The target is a ketosteroid isomerase-like protein from Pseudonocardiaceae.

Target sequence: MSQPASPREVAESLSKRFRNRSWAELSELYDENAVVEHPFALPQPMRTEGRAALHERFLSAPTRPFEMSWSAEVIYQTDDPEVVIMQYDSTLTAKEGGKTVTGANLLVIRVRDGRIVHSVDFHNHAAFATLME

Starting nanobody, numbered sequentially along the chain: QVQLAESGGGLVQAGGSLRLSCAASGRTFSINTMGWFRQAPGKERDFVAGINLPDDLTYYADSVKGRFTITRDNYKNTLYLQMDSLKPEDTAVYYCKGLLFSKRAFSDVDVWGQGTLVTVSS

Backbone model:
Amino acid sequence: MSQPASPREVAESLSKRFRNRSWAELSELYDENAVVEHPFALPQPMRTEGRAALHERFLSAPTRPFEMSWSAEVIYQTDDPEVVIMQYDSTLTAKEGGKTVTGANLLVIRVRDGRIVHSVDFHNHAAFATLME
Amino acid sequence: QVQLAESGGGLVQAGGSLRLSCAASGRTFSINTMGWFRQAPGKERDFVAGINLPDDLTYYADSVKGRFTITRDNYKNTLYLQMDSLKPEDTAVYYCKGLLFSKRAFSDVDVWGQGTLVTVSS
């Protein structure tokens, strides 16, 4: 009936669901066989394969020792019609003590048939880790 | 470190039942989510069932809903998978998985067991 969501529309839905803490609804945006990479993950790059594994990670979000807020979002179109880049800042607030850290994030998102098939998620893990010091 | 050890696999006739166990040891307080995955020969590893430990919220792959039940025993740090109405297509190596948040890495980290073979004969 409706046309598949564009890459920009999918990225907007992703950010909206994260901001609304709709953890159980995030994996619906991903293809069954989607791959998400985290090149800056410590101690080494990390890769998550499949919608089910992503769902598990999203559902674990409330157990984290911090809250996250999202700001300064910009979505860039690219020459590839399947690919958008989303830039935003996240401010993490420790649940104990209230310390905060703000860091930049950049996601390179490939969308086909209204679903994310591949995402490369650049997070400032090293900066965010200072939250727990 | 966290270590996971599966047991309870074996040979069972179609329509039968098995209960898998996954014993967690080590720094188990850091585990946030546990679950079961399976891998048939020549296939990719597929999600089966998971449980979010703080609130015991469970979730299942469509192919096993109504037939499989995931539970845990907080006192023994053990995860269970009750598998009923087994079918030949359930034949696979079943892996227990834990997901923990590493403060040092500021990242989620996976821990996997060695796997236990389940064979369902027709």

All structures and binding changes here are computed predictions, not measurements.

## Mutant 1

Problem: In the binder's CDR3 loop, F101 lies against target R64, P65 and F66, and K103 against M132. Binder N52 and S107 only graze the target. What follows from N52F, F101W, K103L and S107G?

Solution: The predicted effect is strongly negative, so the start remains the working design. No reliable bound arrangement emerges to show which edit is responsible.

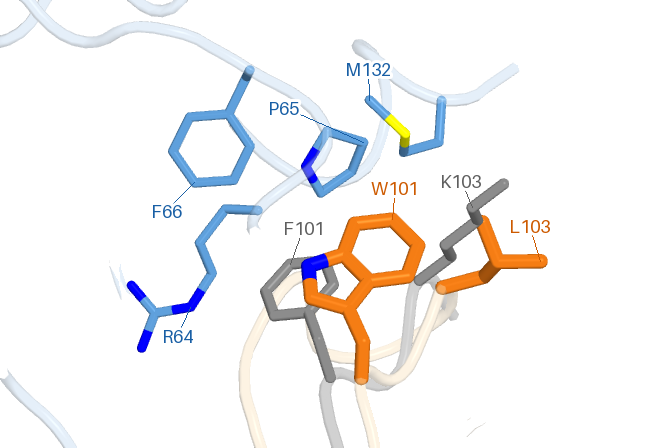
K103L and F101W overlaid on the earlier pose near target R64, P65, F66 and M132, with old side chains gray, new ones orange and target residues blue. The close-ups each come from a single predicted structure, whose polar contacts are dashed; only those that persist from model to model count as bonds in the text.

## Mutant 2

Problem: In CDR1, N32 hydrogen-bonds to target T63 and T33 rests on E56. In CDR2, N52 skims target L59, S60 and T63. How do N32L, T33S and N52Q fare?

Solution: The mutant scores far above the working design and replaces it. L32 packs against target S60, T63 and R64, S33 hydrogen-bonds to E56, and Q52 meets L59 and hydrogen-bonds to S60. A closer fit along this target helix probably helps, though no edit earns sole credit.

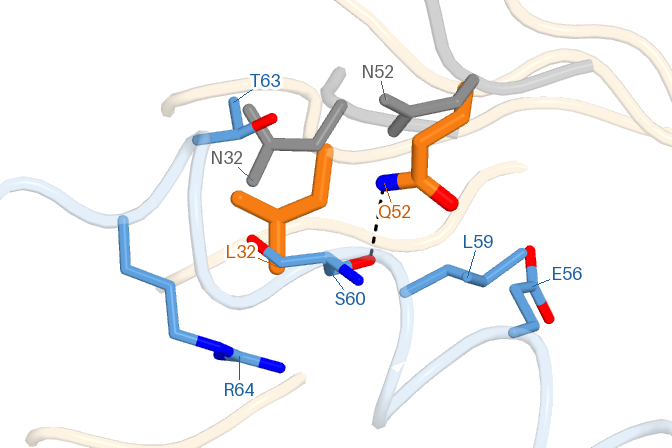
N32L and N52Q beside target E56, L59, S60, T63 and R64.

## Mutant 3

Problem: Binder S33 touches target E56 and hydrogen-bonds to it. What does S33G do?

Solution: The calculation disfavors it, and serine stays. Glycine hardly reaches E56, which suggests that the serine hydroxyl is a useful partner for that carboxylate.

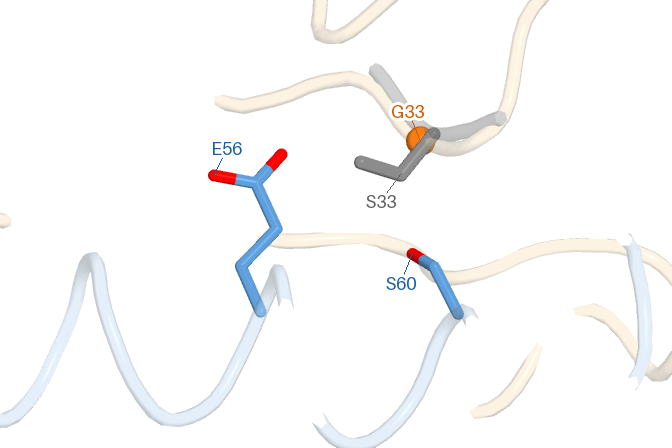
S33G with target E56 and S60.

## Mutant 4

Problem: Binder L32, S33 and L99 line the target helix carrying E56, while F106 sits among target F66, L92, F128, A129, L131 and M132. What happens with L32Y, S33I, L99D and F106G?

Solution: This mutant scores far below the working design and is dropped. It cannot be placed with confidence. Plausibly, glycine empties a hydrophobic pocket and aspartate repels target E56, but the edits are not separated.

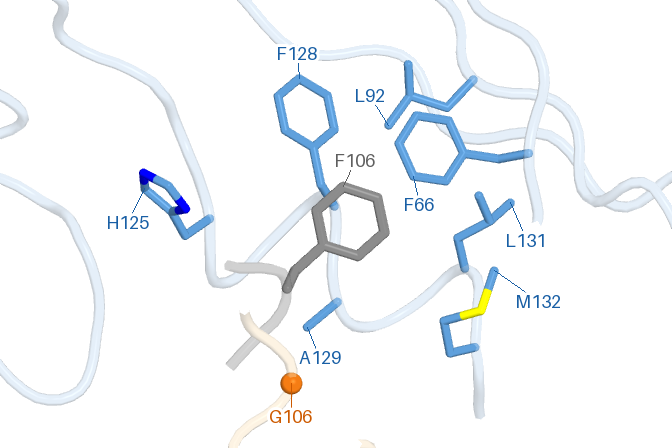
F106G overlaid on the earlier pose among target F66, L92, F128, L131 and M132.

## Mutant 5

Problem: P54 in CDR2 rests against target T63. What is the effect of P54A?

Solution: The predicted effect is positive, and the edit is kept. Alanine still touches T63. Binder L53 loses a backbone hydrogen bond there, while binder K97 and D108 gain packing against target E56 and R57, respectively. Removing proline's ring may let the binder settle differently.

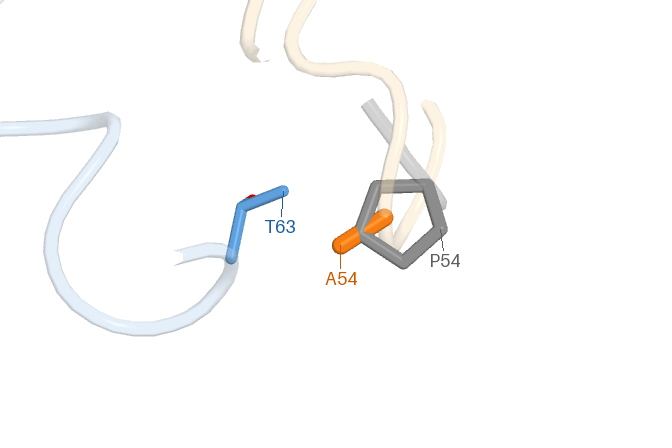
P54A next to target T63.

## Mutant 6

Problem: Binder Q52 and S107 hydrogen-bond to the target backbone at E56 and L42, respectively. Binder M34 grazes target E56, and L99 covers E56 and R57. How does the combination M34N, Q52W, L99N and S107Q compare?

Solution: It is heavily disfavored by the calculation and set aside. With no dependable complex, the cause is uncertain. Tryptophan may crowd the helix, or asparagine may unsettle the normally buried position 34.

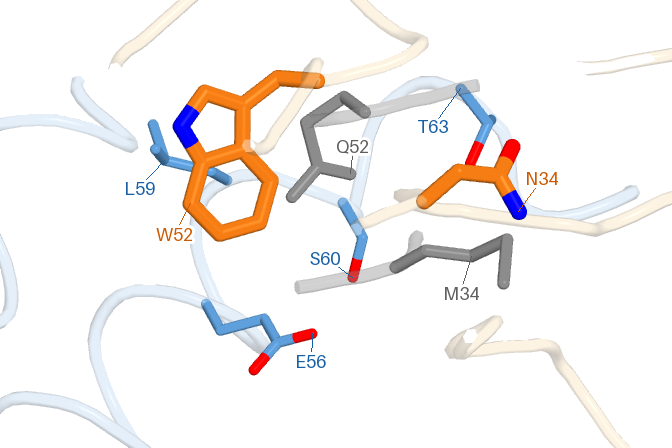
Q52W and M34N with target E56, L59, S60 and T63.

## Mutant 7

Problem: Binder D108 forms salt bridges with target R57 and R64. Binder L32 also touches R64, and binder L57 meets target L59. What comes of L32V, L57W and D108Y?

Solution: The predicted effect is large and negative, so none is kept. Y108 lies against R57 and hydrogen-bonds to target S60, V32 falls short of R64, and W57 still meets L59. Losing the acid between two arginines is a likely cost.

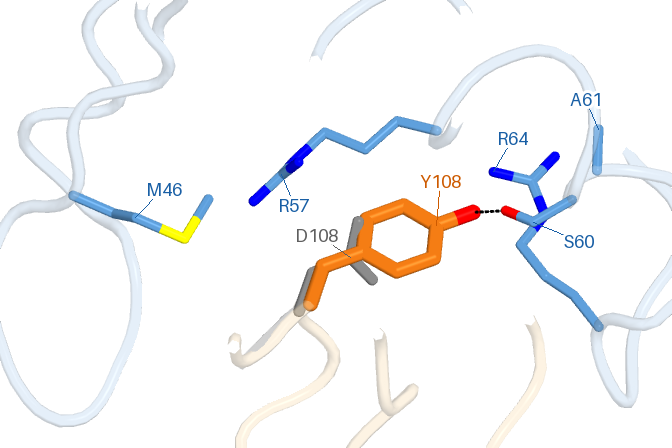
D108Y near target M46, R57, S60 and R64.

## Mutant 8

Problem: Y59 in CDR2 leans on target H55 and L59. Where does Y59E land?

Solution: It scores about level with the working design, which keeps tyrosine. Glutamate hydrogen-bonds to H55 and still touches L59, perhaps offsetting packing lost at binder F47 and K97.

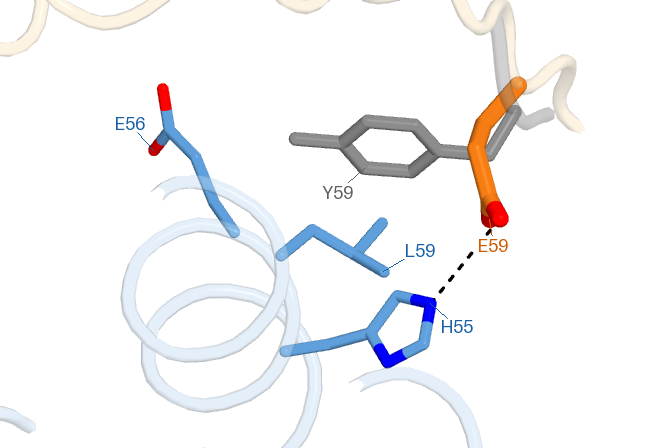
Y59E beside target H55, E56 and L59.

## Mutant 9

Problem: Binder L32 contacts target S60, T63 and R64, Q52 contacts E56 and L59, and A54 contacts T63. What do L32H, Q52N and A54P bring?

Solution: The calculation strongly disfavors them, and the working design stands. H32 hydrogen-bonds to T63 but loses S60 and R64, N52 bonds to the target backbone at L59, and P54 only brushes T63. Reversing two earlier edits and losing leucine's packing probably loosens the fit.

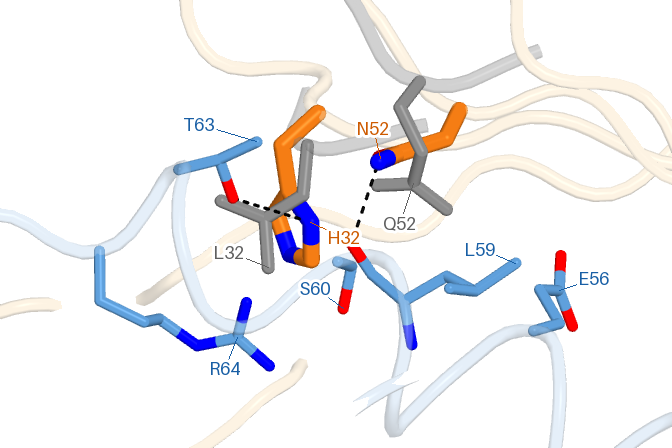
L32H and Q52N with target E56, L59, S60, T63 and R64.

## Mutant 10

Problem: Binder L32 lies against target S60, T63 and R64, R104 skims A129, and F106 fills the pocket around F128. What about L32E, R104L and F106Q?

Solution: The mutant scores far below the working design and is discarded. No trustworthy placement is found. Polar glutamine probably suits the hydrophobic pocket poorly, although the other edits may contribute.

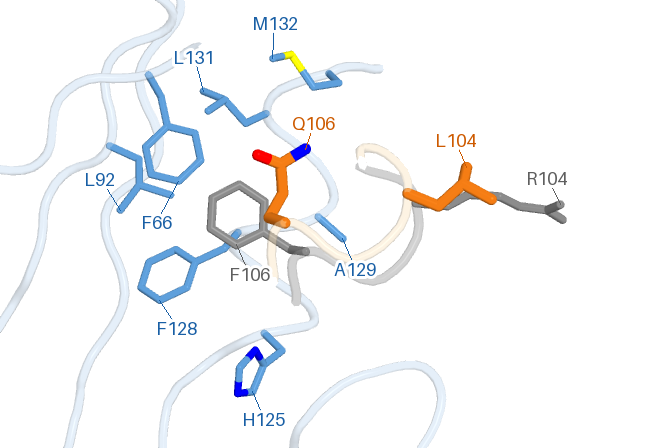
F106Q and R104L with target F66, L92, F128, A129 and M132.

## Mutant 11

Problem: K97 in CDR3 lies against target E56 and forms a salt bridge with it. How does K97H fare?

Solution: The predicted effect is strongly negative, and lysine stays. Histidine scarcely contacts E56. Shorter and mostly uncharged at neutral pH, it appears unable to replace the ion pair.

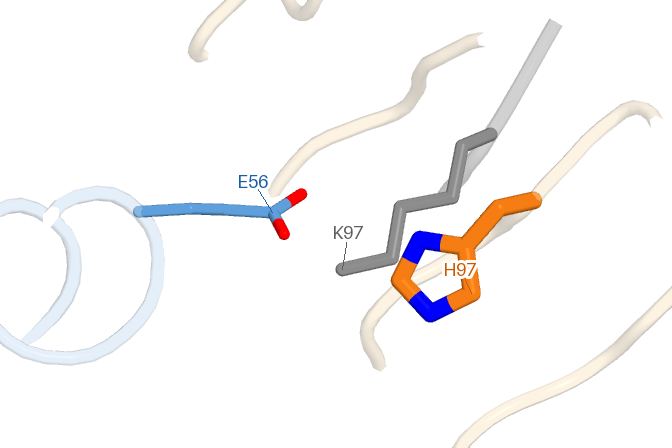
K97H opposite target E56.

## Mutant 12

Problem: Binder K103 touches target M132, and S107 hydrogen-bonds to the target backbone at L42. Binder D56 and V109 make no lasting contact. What results from D56G, K103R, S107R and V109I?

Solution: The mutant is favored by the calculation and becomes the working design. R103 adds target P65, while R107 bonds to the backbone of target L42 and Q44 and rests on M46. G56 and I109 remain out of contact. The arginines' reach may outweigh contacts lost at binder A105 and F106, but no edit is isolated.

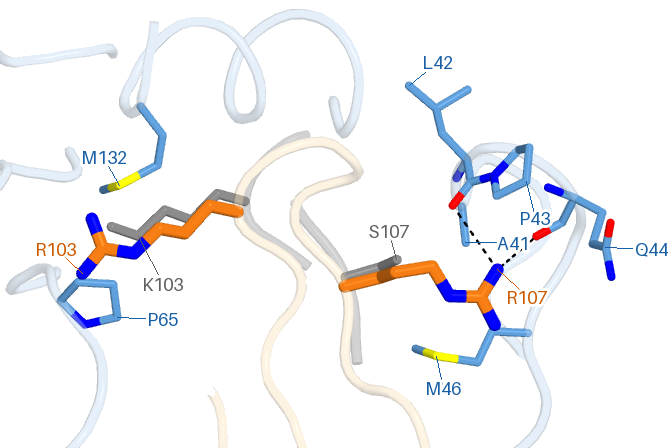
S107R and K103R near target L42, Q44, M46, P65 and M132.

## Mutant 13

Problem: Binder A54 touches target T63, and R107 engages target L42, Q44 and M46. Binder S30 and S102 lack steady partners. What do S30G, A54D, S102R and R107S do?

Solution: The predicted effect is roughly neutral, and none is adopted. S107 barely reaches the target, but R102 takes up a backbone bond to L42, and D54 adds target P62 and a backbone bond to T63. Gains and losses may cancel.

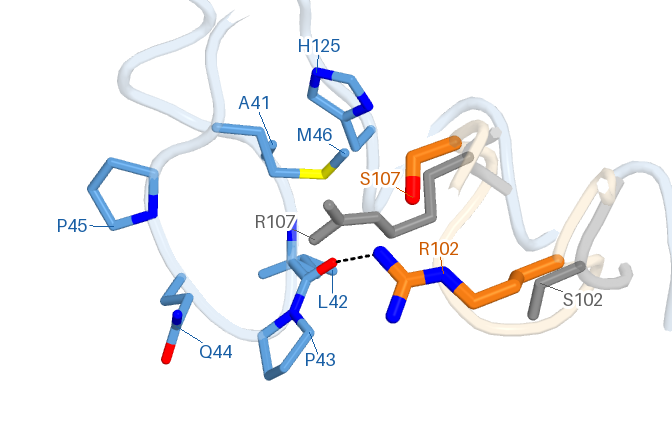
R107S and S102R beside target A41 through M46 and H125.

## Mutant 14

Problem: L53 in CDR2 has no persistent target contact. What does L53V change?

Solution: The mutant scores about the same, and leucine stays. Valine finds no partner either, which probably explains the tolerance.

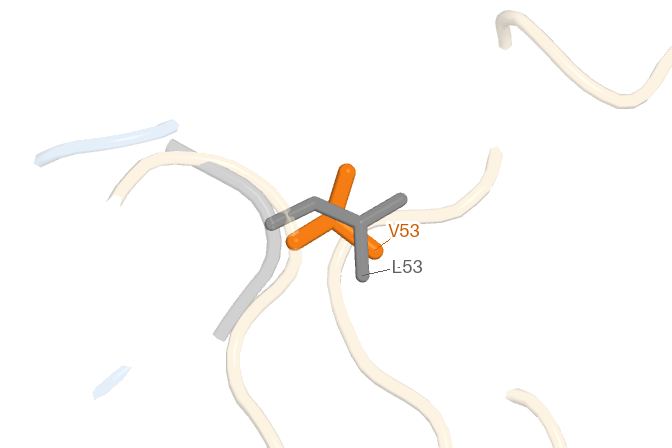
L53V, with no target residue near enough to draw.

## Mutant 15

Problem: Binder F29 and S30 make no steady contact, while K97 pairs with target E56. How do F29S, S30G and K97H compare?

Solution: They are strongly disfavored by the calculation and dropped. S29 and G30 gain no contacts, H97 loses the salt bridge, and binder D108 loses its bridge to target R57. Given mutant 11, K97H could account for the result alone.

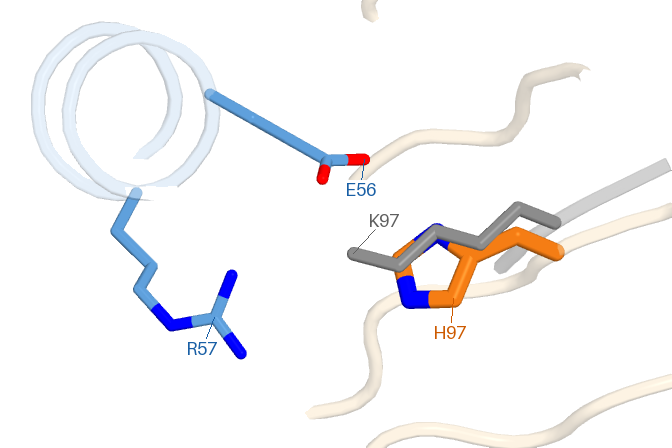
K97H with target E56 and R57.

## Mutant 16

Problem: Binder Y59 meets target H55 and L59, L99 covers E56 and R57, and D108 pairs with R57 and R64. What follows from Y59R, L99I and D108S?

Solution: The mutant scores far below the working design and is not kept. Its placement is too uncertain to read contacts from, though losing the charge at 108 would fit with mutant 7.

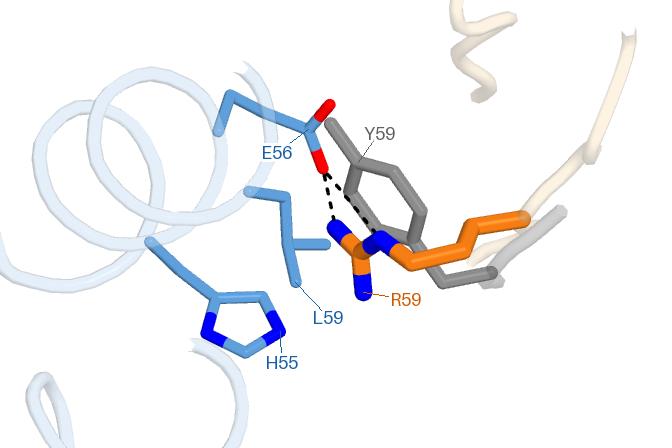
Y59R with target H55, E56 and L59.

## What the predictions favor

The best design carries N32L, T33S, N52Q, P54A, D56G, K103R, S107R and V109I. It scores far above the start, with a confidently predicted interface.

Final sequence: QVQLAESGGGLVQAGGSLRLSCAASGRTFSILSMGWFRQAPGKERDFVAGIQLADGLTYYADSVKGRFTITRDNYKNTLYLQMDSLKPEDTAVYYCKGLLFSRRAFRDIDVWGQGTLVTVSS

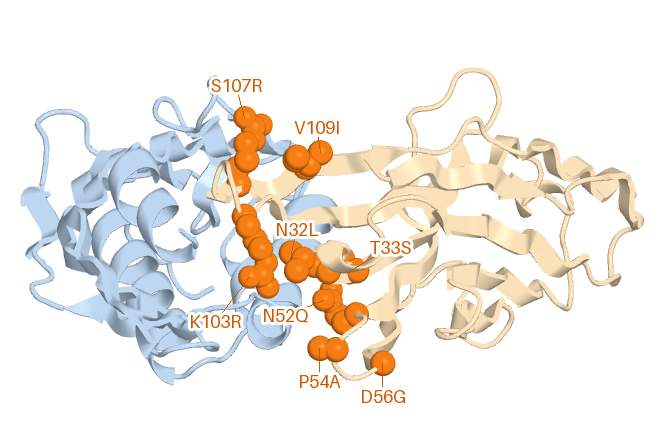
The whole final complex, with the target pale blue, the binder pale orange and side chains that differ from the start as orange spheres.

The predictions favor a binder that complements the target's charges. Single edits support a long, positive side chain at binder 97 and a small hydrogen-bond donor at 33, both facing target E56, as well as alanine over proline at 54.

Combined edits suggest an acid at 108 for target R57 and R64, and a large hydrophobic group at 106 for the pocket around target F66 and F128. They also point to leucine at 32 and glutamine at 52 along the helix, and to arginines at 103 and 107, though 107 can be traded alongside other edits.

The calculation tolerates valine at 53 and glutamate at 59. It disfavors histidine at 97, glycine at 33, and every tested combination that removes F106 or D108.